A binder at this site must cover exposed nonpolar side chains while accommodating the acidic and basic groups scattered among them, which are costly to shield from water without a partner. The site is a mostly helical surface of a DUF892 domain-containing protein from Bradyrhizobium, and the binder is an antibody Fv. All structures and binding outcomes here are computed, not measured.

Target sequence: MKDMQAHLERLRNEAEECELISKLATNATKKALFAKLAEHHRALVKEVEGAVASCSPSPSDDRVASEREGSPDA

Starting design: VH: QVQLQQSGPRLVRPSQTLSLTCAISGDSDEDLFYLLSWIRQSPSRGLEWLGRTYEFTSEFNKYAVSVESRITVNPDTSRNQFTLQLNSVTPEDTALYYCARSLVTIDTDPFFEYWGQGTLVTVSS VL: QSALTQPASVSGSPGQSITISCTGTSSDVGFGDYVHWYQQHPDKAPKVLLYEVSKRPSGVSSRFSGSKSGNTASLTISGLQAEDQADYHCQSGYFLESRVFGGGTKLTVL

This is the structural model for those sequences.
Amino acid sequence: MKDMQAHLERLRNEAEECELISKLATNATKKALFAKLAEHHRALVKEVEGAVASCSPSPSDDRVASEREGSPDA
Amino acid sequence: QVQLQQSGPRLVRPSQTLSLTCAISGDSDEDLFYLLSWIRQSPSRGLEWLGRTYEFTSEFNKYAVSVESRITVNPDTSRNQFTLQLNSVTPEDTALYYCARSLVTIDTDPFFEYWGQGTLVTVSS
Amino acid sequence: QSALTQPASVSGSPGQSITISCTGTSSDVGFGDYVHWYQQHPDKAPKVLLYEVSKRPSGVSSRFSGSKSGNTASLTISGLQAEDQADYHCQSGYFLESRVFGGGTKLTVL
Repeated sequence: MKDMQAHLERLRNEAEECELISKLATNATKKALFAKLAEHHRALVKEVEGAVASCSPSPSDDRVASEREGSPDA
Repeated sequence: QVQLQQSGPRLVRPSQTLSLTCAISGDSDEDLFYLLSWIRQSPSRGLEWLGRTYEFTSEFNKYAVSVESRITVNPDTSRNQFTLQLNSVTPEDTALYYCARSLVTIDTDPFFEYWGQGTLVTVSS
Repeated sequence: QSALTQPASVSGSPGQSITISCTGTSSDVGFGDYVHWYQQHPDKAPKVLLYEVSKRPSGVSSRFSGSKSGNTASLTISGLQAEDQADYHCQSGYFLESRVFGGGTKLTVL
């Protein structure tokens, strides 16, 4: 659980940074990229929050979890 | 083909500022997003990541804790360059300095795909 | 900023397989951290060898393979050749966060 909470904070920080960069960027393609990255990280935050609340991590997010941190079912 | 060319003085006196420039030439796509990093290498510490900037802004720069109080990395988009400044150097900052570029995508963790040729900087009186 | 632990040196004979380990903590190599590997010949800049644990860039021989288990990543070189004699560096990180290198491993081909 402590490792999952640390991962959750990391994902929240990345989502916030990507959102701020999207607002700062003036190039439309880069702006869109960072908006998608922020959305992606927010989706991961929601997934991990659900896993922490249930203590039963979702296996459906396996690729992202294994590339960033091991999920309980990875 | 992408090339990173480094320039800057090779001898710096203690307490002064080490300044290096990395110029990027070759194929760059303005629709792609790059991270621009500085890395140094010494026999005692091996490779040591120092910090990175986004190519278009330094507002979200990240630096290694070991140097964060003394380091500044700045992009210069108009010249397709970025710089390193390391203040208050000591002999422990003597190292081979590299610049590097990484591509940022949604699917791939950035890695140092292109490296400069290296600049050996000696900090000595 | 903990460094990743690599053996200082490894040796092998031509044709053998060797493995180089890279061990971190759960905050470095473990939960979500990617590991990349770089090969460095004397007097040359490092060159990416593997990325995201096991993926090979174009032009890298299939003799190089990678894996990760728990807090340890491994680089395996099969069919060892003289030109594989070099330094090998692992590097961990996550996305836009800070990066950490291992201490490096000198591979000697006997």

Numbering is sequential along each chain, not by an antibody scheme. Each design is built from and compared with the reference, the best design so far.

The first design puts methionine in place of heavy-chain Glu55 and tyrosine in place of heavy-chain Phe56, both in CDR-H2. The glutamate forms a salt bridge with target Lys30, and the phenylalanine lies against target Ile21 and Ala25. Predicted binding is weaker. No reliable pose emerges, so the lost charge and the more polar ring both remain possible causes.

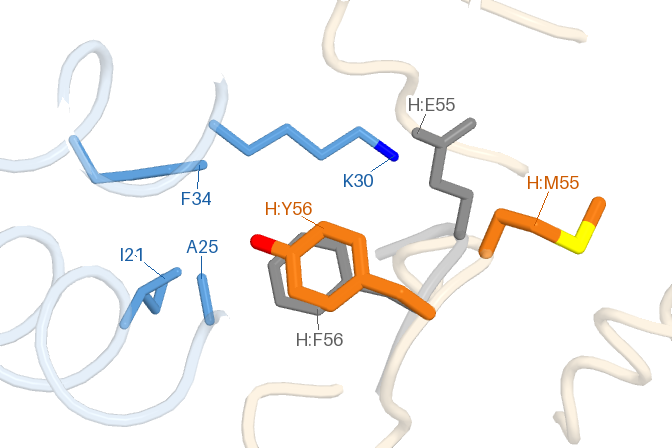
Methionine and tyrosine in place of heavy-chain Glu55 and Phe56 are overlaid on the reference pose near target Ile21, Ala25 and Lys30, with old side chains gray, new ones orange and target residues blue. These views use one predicted model apiece and draw its polar contacts as dashes; a bond that most other predictions lack is treated as absent in the text.

Arginine in place of heavy-chain Glu55, the partner of target Lys30, is combined with phenylalanine in place of light-chain Tyr34, which has no consistent target contact. This design is a poorer predicted binder. Its placement is uncertain, but a positive charge facing lysine is plausibly unfavorable.

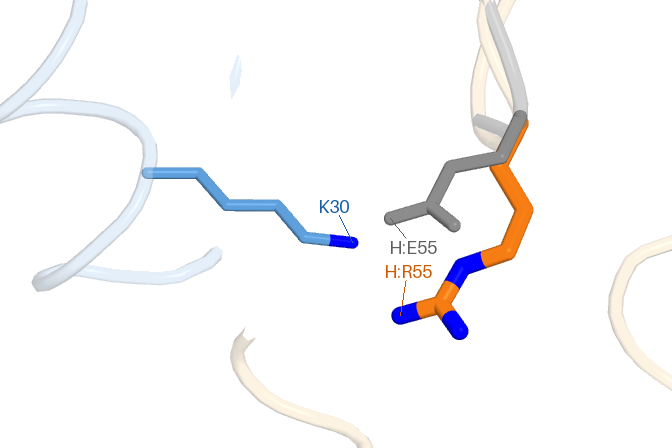
Arginine in place of heavy-chain Glu55 is overlaid on the reference pose beside target Lys30.

Next come asparagine in place of heavy-chain Arg52, which pairs with target Glu17, and threonine in place of light-chain Phe31, which has a backbone hydrogen bond with target Arg10. The pair is predicted to destabilize the complex. The new contacts are unresolved, though losing a charge or an aromatic surface could contribute.

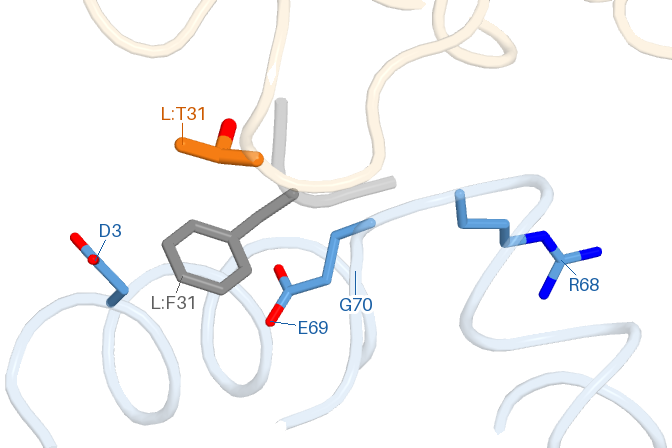
Threonine in place of light-chain Phe31 is overlaid on the reference pose near target Asp3, Arg68 and Glu69.

Tyrosine in place of heavy-chain Arg52 again alters the partner of target Glu17, now with phenylalanine in place of the noncontacting light-chain Tyr34. The design is predicted to bind worse and has no dependable pose. Both neutral replacements at position 52 suggest a preference for arginine, although neither is tested alone.

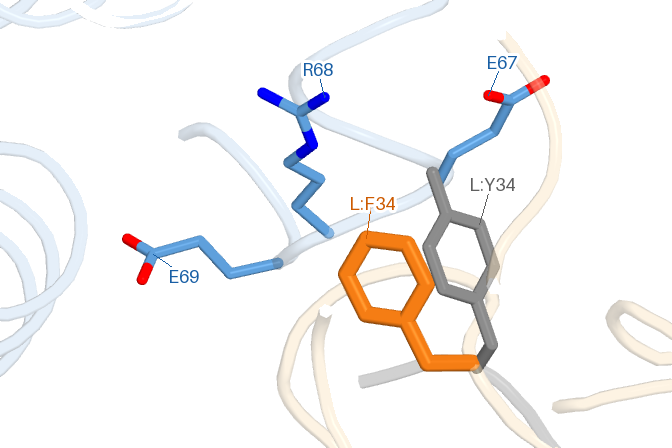
Phenylalanine in place of light-chain Tyr34 is overlaid on the reference pose near target Glu67, Arg68 and Glu69.

Another design has glycine in place of heavy-chain Asp31 and tyrosine in place of heavy-chain Phe111. The CDR-H1 aspartate touches and hydrogen-bonds to target Thr29, while the CDR-H3 phenylalanine makes no lasting target contact. The modelled interface improves, and both swaps enter the reference. Glycine only grazes Thr29, and tyrosine stays off the target. The pose shifts: heavy-chain Phe33 moves from target Phe34 to Thr29, light-chain Leu96 reaches target Glu14, and heavy-chain Glu55 loses its salt bridge. Glycine may let the loop settle differently, but the swaps cannot be separated.

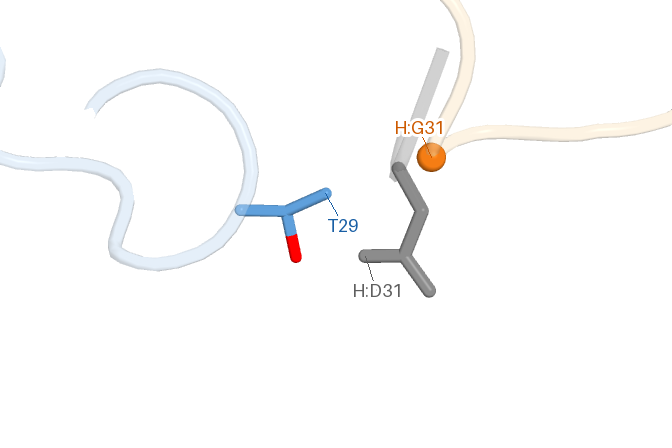
Glycine in place of heavy-chain Asp31 is shown beside target Thr29.

Tyrosine in place of heavy-chain Phe60 is then paired with isoleucine in place of light-chain Glu97. The phenylalanine covers target Glu17, Leu20 and Ile21, and the glutamate touches target Arg10 and the similarly charged Glu14. Predicted binding is much weaker. No trustworthy pose is available, but an added hydroxyl may crowd the helix, or isoleucine may suit its charged surroundings poorly.

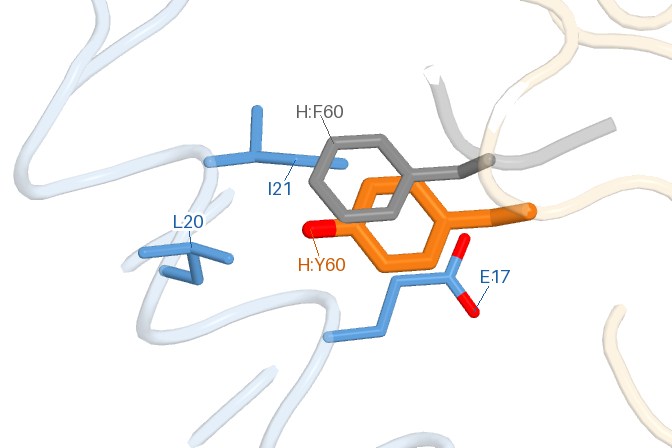
Tyrosine in place of heavy-chain Phe60 is shown with target Glu17, Leu20 and Ile21.

Glutamate in place of heavy-chain Phe56 accompanies arginine in place of light-chain Ser27. In this reference, the ring rests on target Ile21, Lys30 and Phe34, and the serine touches target Asp3. The modelled interface deteriorates sharply, leaving no well-defined arrangement. A carboxylate in a largely nonpolar patch is a likely cost, though arginine may add to it.

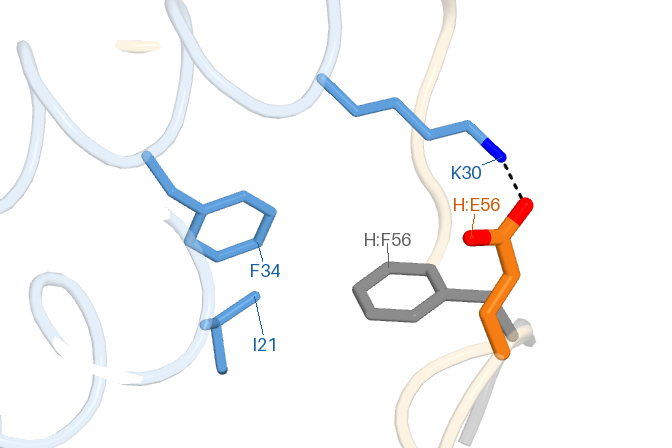
Glutamate in place of heavy-chain Phe56 is shown with target Ile21, Lys30 and Phe34.

Glycine in place of heavy-chain Phe60 and serine in place of light-chain Glu97 revisit the ring over target Glu17, Leu20 and Ile21 and the acid beside target Arg10 and Glu14. This design is predicted to bind better and becomes the reference. Glycine scarcely reaches Glu17, while serine makes side-chain and backbone hydrogen bonds with Glu14. As the pose shifts, heavy-chain Glu55 regains target Lys30 and heavy-chain Phe56 reaches target Leu24, but heavy-chain Arg52 loses its salt bridge. Exchanging repulsion for hydrogen bonding probably helps, and the space left by glycine may too.

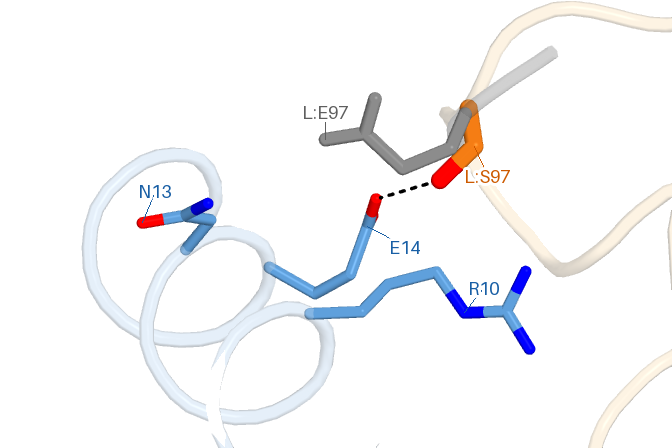
Serine in place of light-chain Glu97 is shown with target Arg10, Asn13 and Glu14.

The next design carries tyrosine in place of light-chain Phe31, which contacts target Asp3, Met4 and His7, and leucine in place of light-chain Phe95, which contacts target Glu14, Cys18, Leu37 and His41. It is a poorer predicted binder. Tyrosine keeps the same neighbors, but leucine loses Cys18 and His41, and light-chain Ser97 gives up a hydrogen bond to Glu14. Leucine probably fills this space less completely than a ring.

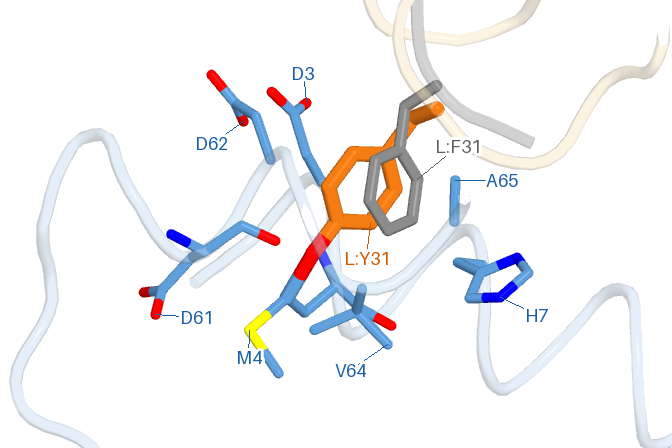
Tyrosine in place of light-chain Phe31 is shown with target Asp3, Met4 and His7.

Tyrosine in place of heavy-chain Ile106 comes with aspartate in place of light-chain Tyr94. The CDR-H3 isoleucine sits against target Lys36, Leu37 and His40. The CDR-L3 tyrosine spans target Arg10, Leu11, Glu14 and His41, hydrogen-bonding to the histidine. The swaps are predicted to destabilize the complex greatly. The geometry is uncertain, but aspartate would remove ring packing and bring an acid near Glu14, and the bulkier residue at 106 might not fit.

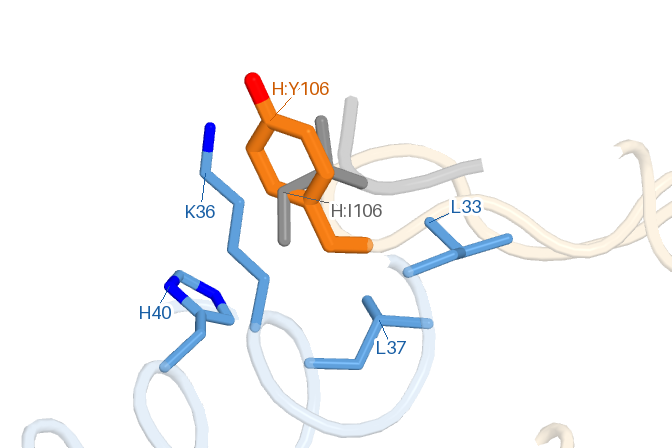
Tyrosine in place of heavy-chain Ile106 is overlaid on the reference pose near target Lys36, Leu37 and His40.

Leucine in place of light-chain Asp33, which forms a salt bridge with target Arg10, joins glutamate in place of light-chain Tyr94, the ring extending from target Arg10 to His41. The design is predicted to bind far worse. In a shifted pose, both new residues touch only Arg10, and light-chain Leu96 loses its backbone hydrogen bond to target Glu14. Heavy-chain Arg52 regains target Glu17, apparently too little to offset the missing charge pair and ring.

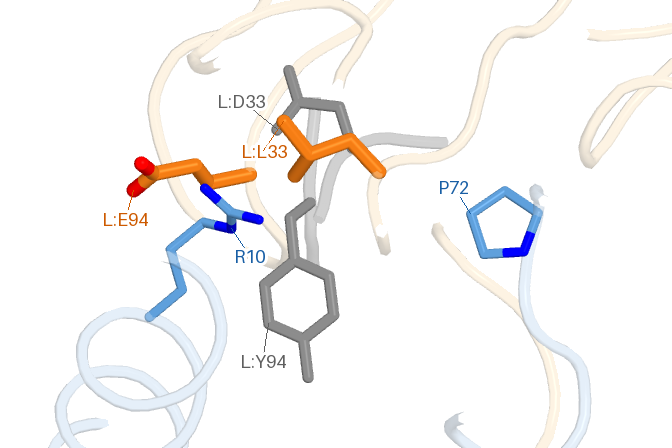
Leucine and glutamate in place of light-chain Asp33 and Tyr94 are shown near target Arg10 and Pro72, with the reference overlaid on the new pose.

Glutamate in place of light-chain Asp33 lengthens the partner of target Arg10, while asparagine in place of light-chain Phe95 changes the residue against target Glu14, Cys18, Leu37 and His41. Predicted binding is far weaker, with no settled pose. Since the charge at 33 is preserved, loss of the nonpolar ring seems the likelier cause.

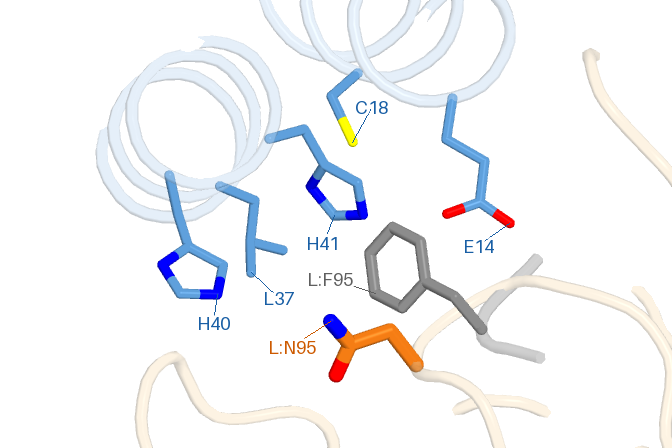
Asparagine in place of light-chain Phe95 is shown with target Glu14, Cys18, Leu37 and His41.

Arginine in place of heavy-chain Gly60 is tested with valine in place of light-chain Gly32. The former glycine brushes target Glu17, and the latter target His7 and Arg10. The modelled interface deteriorates. Arginine forms a salt bridge with Glu17 and touches target Ile21, while valine finds no regular partner. The pose shifts, and heavy-chain Tyr54 loses packing against Glu17 as light-chain Phe31 trades target Asp3 and Met4 for Arg10 and Leu11. Added bulk may displace contacts worth more than the new ones.

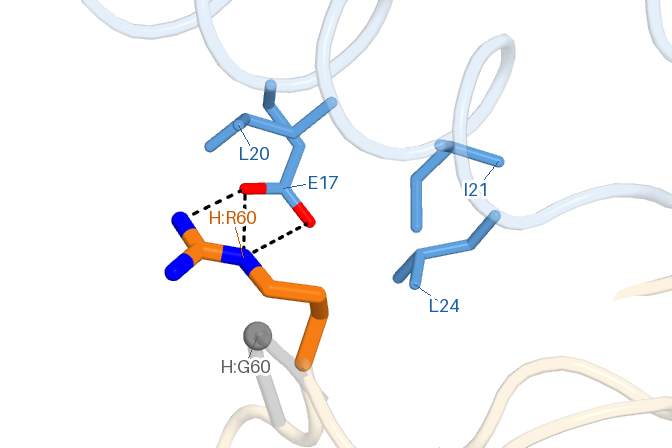
Arginine in place of heavy-chain Gly60 is shown with target Glu17, Leu20, Ile21 and Leu24.

Leucine next goes in place of both light-chain Gly32, at the edge of target His7 and Arg10, and light-chain Phe95, whose contacts include target Cys18 and His41. This is a much poorer predicted binder that cannot be placed reliably. The earlier design with leucine at 95 suffers less, which hints that bulk at 32 adds a penalty.

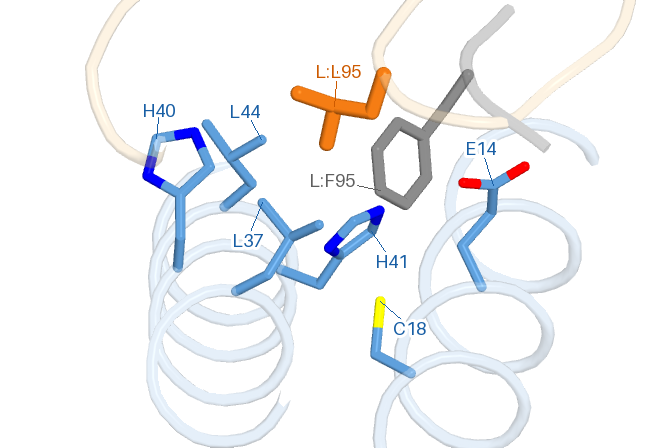
Leucine in place of light-chain Phe95 is shown with target Glu14, Cys18, Leu37 and His41.

Phenylalanine in place of heavy-chain Tyr54 is combined with arginine in place of light-chain Tyr94. The first tyrosine hydrogen-bonds to target Glu17 and touches Ile21, and the second lies across target Arg10, Leu11, Glu14 and His41. The design is predicted to bind much worse. In the altered pose, phenylalanine contacts target Ile21 and Phe34 but not Glu17, and arginine pairs with Glu14 while approaching the positive Arg10. Repulsion and lost hydrogen bonds and packing probably outweigh that pairing.

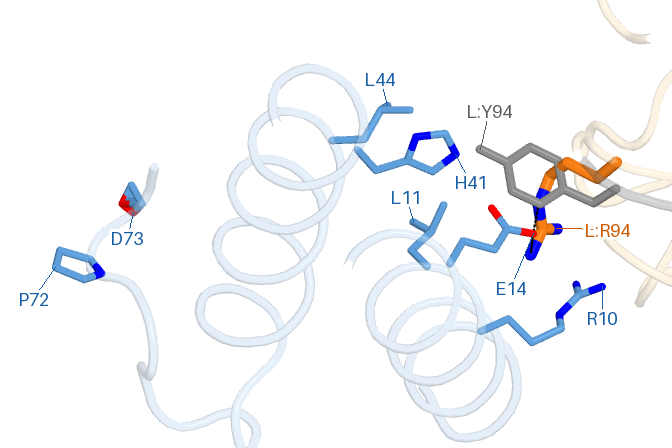
Arginine in place of light-chain Tyr94 is shown with target Arg10, Leu11, Glu14 and His41.

Histidine in place of heavy-chain Tyr54, which contacts target Glu17 and Ile21, accompanies arginine in place of heavy-chain Glu59, which touches target Leu24. These swaps are predicted to stabilize the complex and are kept. Histidine preserves the packing and the hydrogen bond to Glu17, and arginine covers target Leu20 as well as Leu24. Heavy-chain Arg52 and Lys62 both gain salt bridges with Glu17. A smaller ring may give them access, and a more positive loop may suit this acid, but neither swap is isolated.

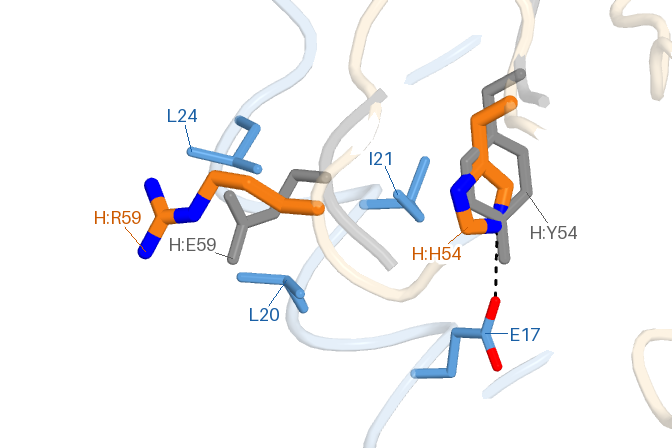
Histidine and arginine in place of heavy-chain Tyr54 and Glu59 are shown with target Glu17, Leu20, Ile21 and Leu24.

This design is the best overall, with a confidently modelled interface and far stronger predicted binding than the start. It carries forward heavy-chain Gly31, His54, Arg59, Gly60 and Tyr111, and light-chain Ser97.

Final design: VH: QVQLQQSGPRLVRPSQTLSLTCAISGDSDEGLFYLLSWIRQSPSRGLEWLGRTHEFTSRGNKYAVSVESRITVNPDTSRNQFTLQLNSVTPEDTALYYCARSLVTIDTDPYFEYWGQGTLVTVSS VL: QSALTQPASVSGSPGQSITISCTGTSSDVGFGDYVHWYQQHPDKAPKVLLYEVSKRPSGVSSRFSGSKSGNTASLTISGLQAEDQADYHCQSGYFLSSRVFGGGTKLTVL

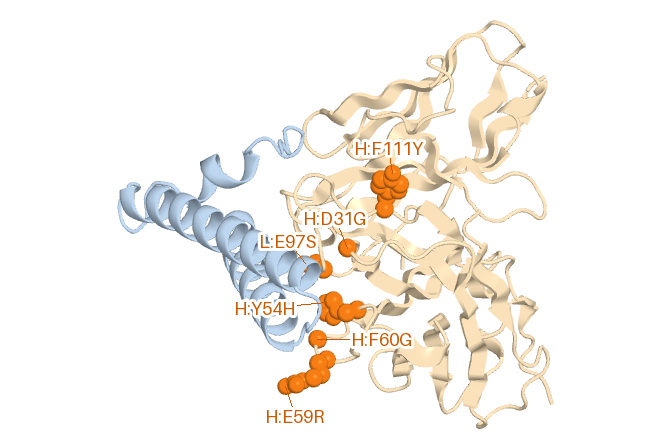
The final complex shows the target in pale blue and the binder in pale orange, with side chains that differ from the start as orange spheres.

Because the swaps come in pairs, preferences at single positions are inferences. On the light chain, the predictions favor aromatic Tyr94 and Phe95 around target Leu11, Cys18, Leu37 and His41, aspartate at 33 facing target Arg10, and a small neutral hydrogen-bond donor at 97 beside target Glu14. On the heavy chain, they favor Arg52, Lys62 and a donor at 54 around target Glu17, and an acid at 55 near target Lys30. Nonpolar coverage comes from heavy-chain Phe33, Phe56, Ile106 and the long side chain of Arg59. The predictions disfavor charged or smaller replacements for the rings at light-chain 94 and 95, an acid at heavy-chain 56, and added bulk at heavy-chain 60 or light-chain 32, even where a swap supplies a new salt bridge.